# A minibinder for a bacterial GCN5-related N-acetyltransferase

Target sequence: MYIRIAIDDDLNALATLFDEYRMCLGRESNLKDCKAFIQARLFENDSVIFLAFKSDVPVGFIQLFPSYSTILLKPLWYFDDLFVLEDYRGSGIATALVAKAKELADEAQVVAVRRDNIEGEGFLLI

Starting binder sequence: QSEEEAFYARLREILDRLLAAEDPSEPIDEEEEDFLYEAFRRLAKHALGGAGPREFKRIVRVFHDHGLDPFAR

A model of the two together, with the target as the first chain:
Amino acid sequence: MYIRIAIDDDLNALATLFDEYRMCLGRESNLKDCKAFIQARLFENDSVIFLAFKSDVPVGFIQLFPSYSTILLKPLWYFDDLFVLEDYRGSGIATALVAKAKELADEAQVVAVRRDNIEGEGFLLI
Amino acid sequence: QSEEEAFYARLREILDRLLAAEDPSEPIDEEEEDFLYEAFRRLAKHALGGAGPREFKRIVRVFHDHGLDPFAR
């Protein structure tokens, strides 16, 4: 298993994983809009995505977004989307993805926060 | 700041050459490789956001093309 920052060449792999992620959360498959969404994030440089691979097969991702904290008076990053293909769960991939995201935040000297997730739900509703 | 200008000038020169190269299997010069690792750490704060320099993404691409792990150092 290895984890790296996604690059533009990863668009199709990311779109497939995003589509699977959304379907696990109850959404209909929409590969076209997944591609458009990812292209926009890569163009605007307003997310960072780590990809996890098993035997060169993309099996999961974590996505970070920029934000700010008024309380801390400084920028922060948060990670919201974390997903591993069902057949690859239970082998530490999600934990490794979170660890890589924190490594980059540490290098950036930026506070990183995790949005609360319930397995399979992905959102904390107010 | 003249140090910051020199840093970006050297970084751009290295990235322009490596990204234009047709054979990424050629080893990167050891001094330039060390510099790229330093640049990755220094520019990590620009990994997110539309206002920072885009050299961070170019570094990530060079590491990918040459099979290097930016977190190895």

All complex structures were predicted, and effects on binding were assessed from their computed interface scores rather than measured.

## Helix 2 and the following loop

The first binder variant, R41V/G49L, was inferior to the starting design by the score. In helix 2, R41 had rested against target E107, which the shorter valine hardly reached, and binder A44 also lost that contact. In the loop, G49 had made a backbone hydrogen bond with target N45, whereas leucine lay against target Y68 and P75. The new packing apparently did not repay the losses, so the starting design remained the parent.

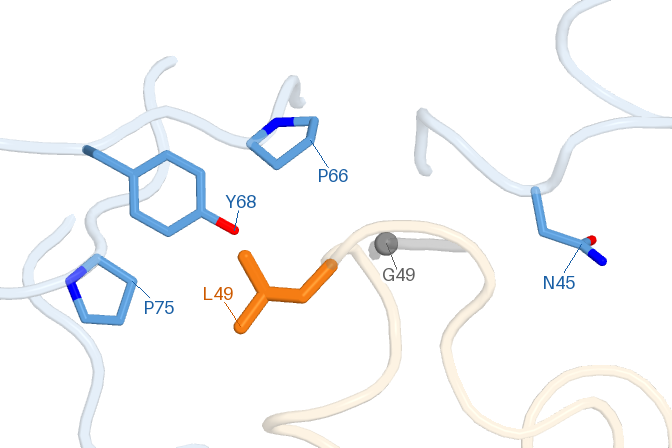
G49L near target N45, P66, Y68 and P75, with the old residue in gray, the new side chain in orange and the target's residues in blue. Here and below, any dashes link polar atoms that lie close in one sampled model; the discussion ignores those that don't recur across predictions.

## Helix 3 and the C-terminal loop

V60W was predicted to destabilize the complex severely. The valine, in helix 3, had packed against I5 on a target strand, but with tryptophan the binder could not be placed reliably. The bulky indole probably found no room at a site that suited a small branched side chain.

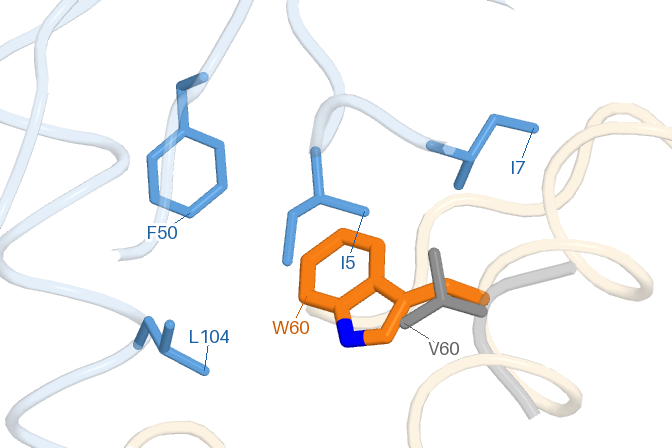
V60W with target I5, I7, F50 and L104.

By the score, R41Q/K45A/R61I was far inferior to the parent. Binder R41 and K45 had touched target E107 and A108, while binder R61 had lain against target I7 and formed a salt bridge with target D9. No dependable binding mode emerged. Removing positive charges near an acidic surface was a plausible cause, although no single mutation could be blamed.

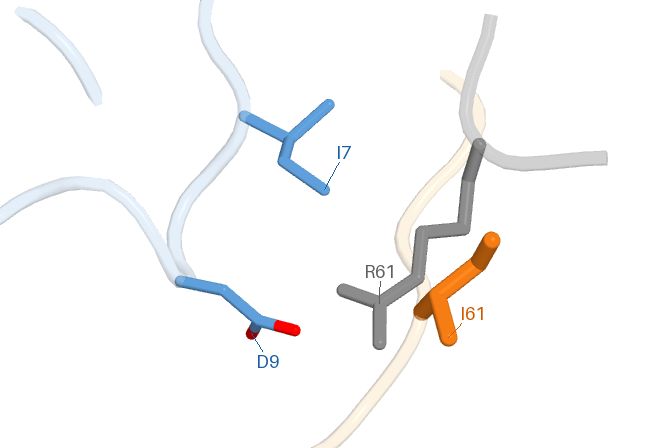
R61I beside target I7 and D9, with the variant superimposed on the parent's pose.

A large destabilization was also predicted for F56M/R61H/H64F, all in helix 3. These mutations replaced the ring that met target I5, the arginine paired with target D9 and the histidine beside target R4 and I7. The new contacts were uncertain, but histidine at 61, shorter than arginine and mostly neutral, would be a poor salt-bridge partner.

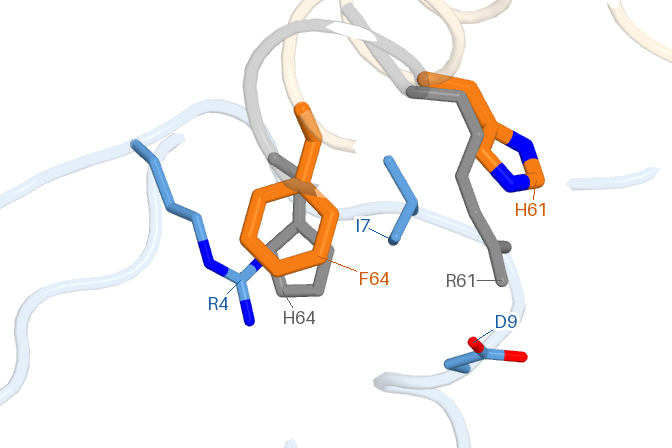
H64F and R61H with target R4, I7 and D9.

G49Q/R61W/D69M scored as much inferior. In the parent, loop residue D69 had only grazed target K100, while G49 and R61 supplied defined polar bonds. The variant had no trustworthy placement. Tryptophan could not have kept the salt bridge to target D9, and glutamine may have restricted the loop backbone near target N45.

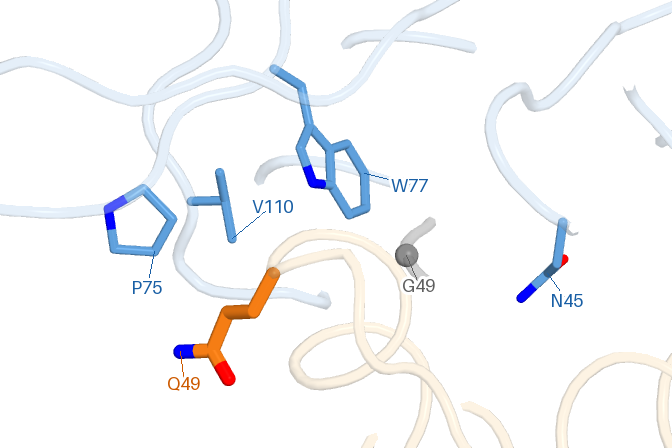
G49Q overlaid on the parent's pose, near target N45, P75, W77 and V110.

The pair F56I/F71N was predicted to destabilize the complex greatly. Binder F56 had covered target I5, and F71, in the C-terminal loop, had nestled among target F50, K100, E103 and L104. The modelled arrangement became unreliable. A small polar amide seemed ill suited to the nonpolar F50 and L104 of the target, though the change at 56 may have contributed.

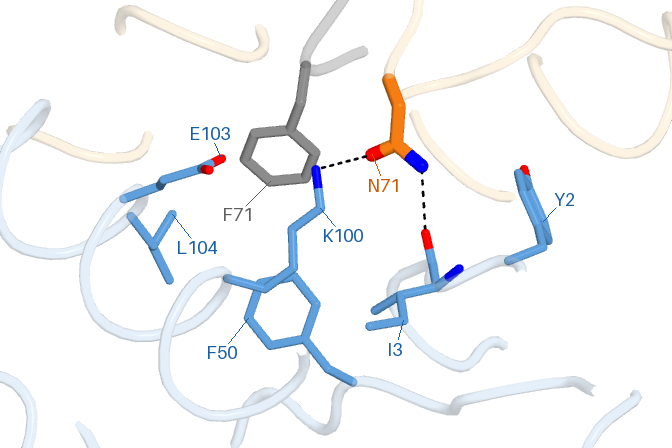
F71N among target Y2, I3, F50, K100, E103 and L104.

H64N was superior by the score and became the new parent. The histidine had leaned on target R4 and I7. Asparagine gave up the latter contact, kept the former and hydrogen-bonded to the backbone of target I5. A short amide pairs well with the exposed backbone of a strand, which probably explained the gain. Elsewhere, binder A47 reached target L104, and binder D69 formed a salt bridge with target K100.

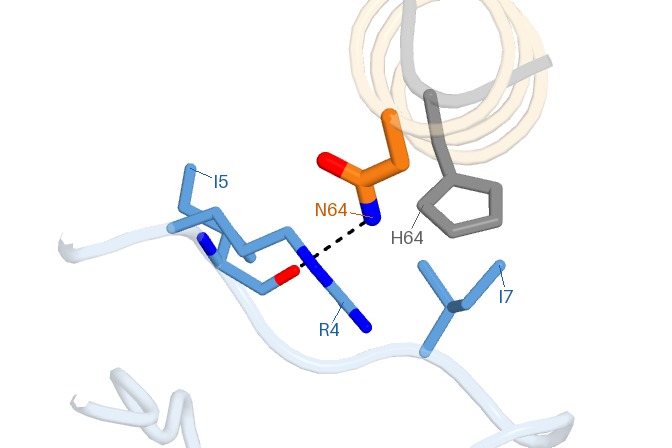
H64N beside target R4, I5 and I7.

On this parent, F40W/F71Y brought a large predicted destabilization. F40 in binder helix 2 had spanned target I5 and L104, and binder F71 had met target K100, E103 and L104. The variant could not be positioned with confidence. A larger ring or an added hydroxyl may have crowded this shared nonpolar surface.

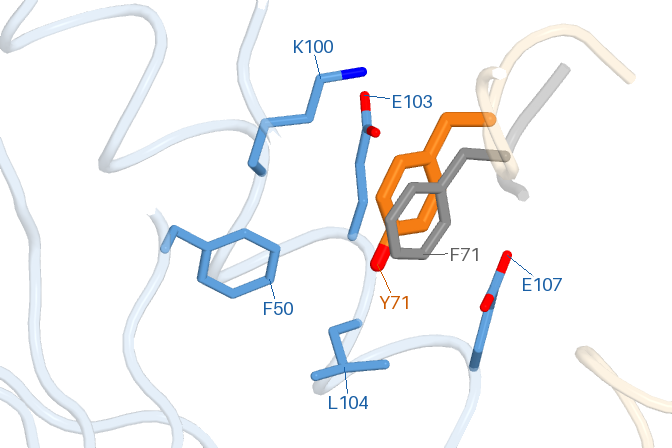
F71Y with target F50, K100, E103, L104 and E107.

## The loops and the start of helix 3

K45P was inferior to the parent by the score. The lysine, just after helix 2, had only brushed target W77 and A108, and proline packed more definitely against the latter. The contacts therefore did not explain the result, although proline may have strained the backbone.

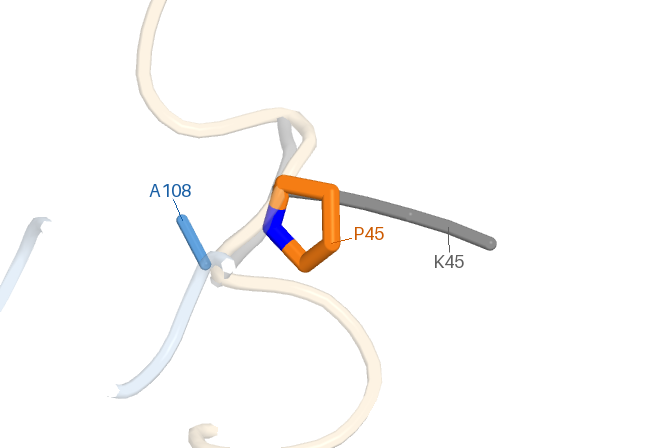
K45P next to target A108.

L48I/F71L was predicted to stabilize the complex, and both mutations were carried forward. Binder I48 kept the leucine's partners, target D46, S47, V48, L64, F65, P66 and W77. Binder L71 retained target E103 and L104 and exchanged target K100 for F50, while binder A47 lost target L104. A better fit at either nonpolar site could have accounted for the gain.

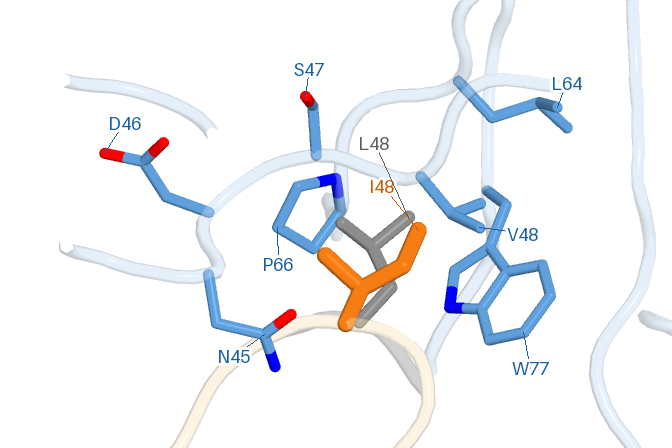
L48I among target N45, D46, S47, V48, L64, P66 and W77.

R54K left the score essentially unchanged and was not kept. Neither side chain made a persistent contact with the target from this helix 3 position, and the exchange preserved the charge.

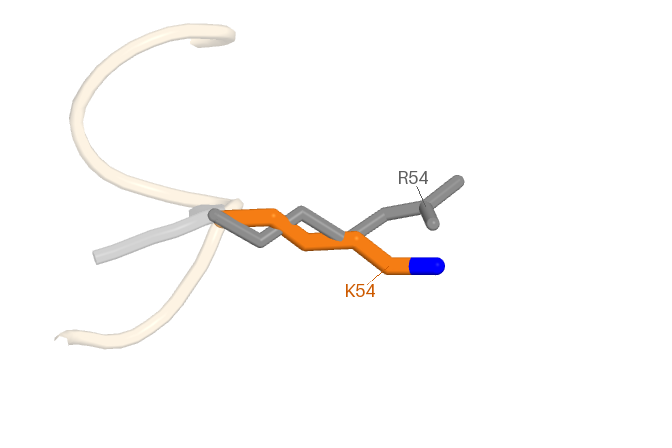
R54K, with no target residue near enough to be drawn.

For A47G/I48L, the prediction was strong destabilization. Without its methyl group, binder residue 47 scarcely reached target W77, and the leucine gained target N45 but lost target L64 and F65. Binder A44 left target E107 and A108, and binder G49 lost its backbone hydrogen bond. New contacts from helix 3, including a salt bridge between K57 and target D8, did not compensate. Since leucine had filled this site in earlier parents, the flexible glycine was the likelier cause, though it was not tested alone.

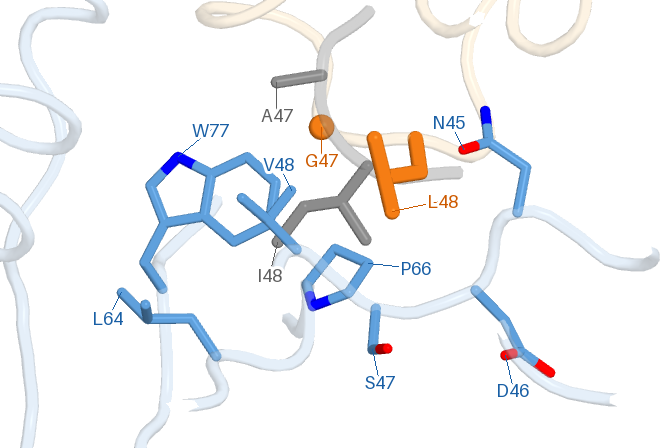
I48L and A47G with target N45, D46, S47, V48, L64, P66 and W77.

E32D/I59T/L71F proved inferior by the score. Binder positions 32 and 59, in helices 2 and 3, had no lasting target contact before or after. The restored phenylalanine kept the leucine's partners and added target K100, and binder A47 regained target L104, so the contacts offered no clear explanation. Leucine may have fitted better, or the other mutations may have weakened the binder's helices.

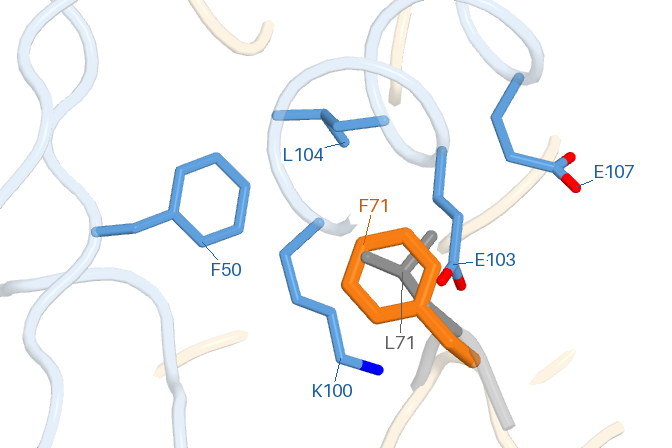
L71F among target F50, K100, E103, L104 and E107.

H46Y/P53A/R54K was superior by the score and replaced the parent. In the loop, H46 had made a backbone hydrogen bond to target N45, which tyrosine only skimmed. At the start of helix 3, A53 packed against that same asparagine, where proline had made no consistent contact. K54 still had no steady partner and had been neutral alone, which pointed toward position 46 or 53 without distinguishing them.

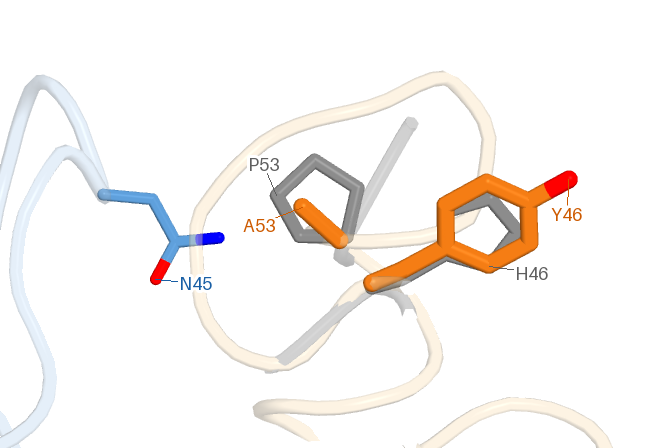
H46Y and P53A beside target N45.

## The nonpolar contacts with target I5 and W77

F40L/F56W/R61G was far inferior to this parent by the score. Binder L40 lost the phenylalanine's contacts with target I5 and L104, although binder W56 kept target I5 and extended to target V48 and L104. Glycine at 61 abolished the salt bridge to target D9 and most of the contact with target I7. Binder V60 and N64 also lost their packing against target I7 and R4, respectively, suggesting that helix 3 sat less snugly.

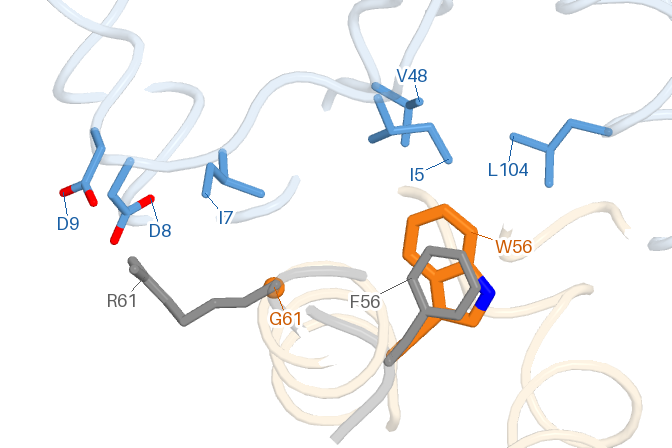
F56W and R61G with target I5, I7, D8, D9, V48 and L104.

I48K was predicted to destabilize the complex sharply. Of the isoleucine's broad set of partners, lysine retained only target P66 and W77, and binder A53, F56 and V60 lost contacts too. The largely nonpolar site probably could not bury a charge, and the disturbance appeared to spread to helix 3.

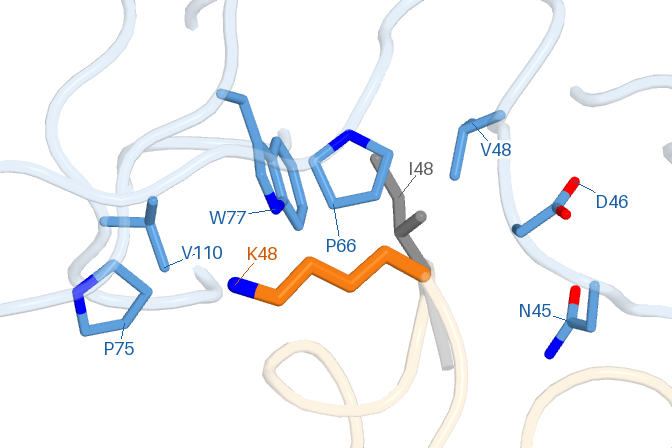
I48K near target N45, D46, V48, P66, P75, W77 and V110.

## The complete interface

The best design carried H46Y/L48I/P53A/R54K/H64N/F71L. It was far superior to the starting binder by the score, and its interface was predicted with confidence.

Final binder sequence: QSEEEAFYARLREILDRLLAAEDPSEPIDEEEEDFLYEAFRRLAKYAIGGAGAKEFKRIVRVFNDHGLDPLAR

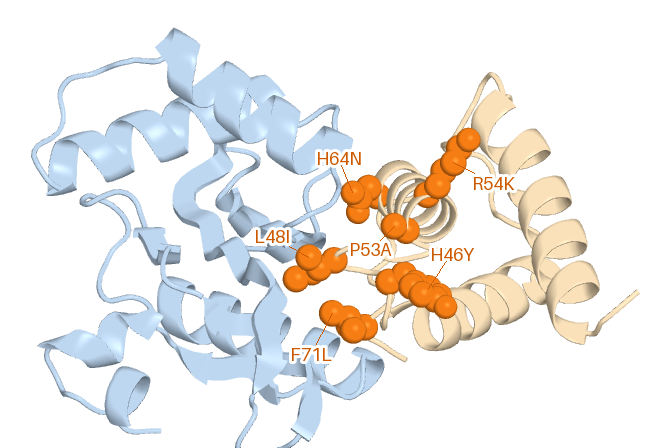
The final complex, with the target in pale blue, the binder in pale orange and the side chains that differ from the start as orange spheres.

The predictions favored closely fitted nonpolar side chains on the binder: I48 in the site lined by target V48, L64, F65, P66 and W77, with A47 alongside; F40, F56 and a compact V60 around target I5; and L71 against target F50 and L104. Binder R41 and A44 lay along the target helix at E107 and A108.

They also favored specific polar partners around this packing. Binder G49 bonded to the backbone of target N45, with binder A53 packed nearby, and the amide of binder N64 bonded to the backbone of target I5. Binder K57, R61 and D69 paired with target D8, D9 and K100, respectively.

Single mutations argued against tryptophan at binder position 60, lysine at 48 and proline at 45. Every variant that replaced binder F40, R41, A47, G49, F56 or R61 was also inferior by the score, as were those with asparagine or tyrosine at 71, but these changes always came with others, leaving their individual costs uncertain.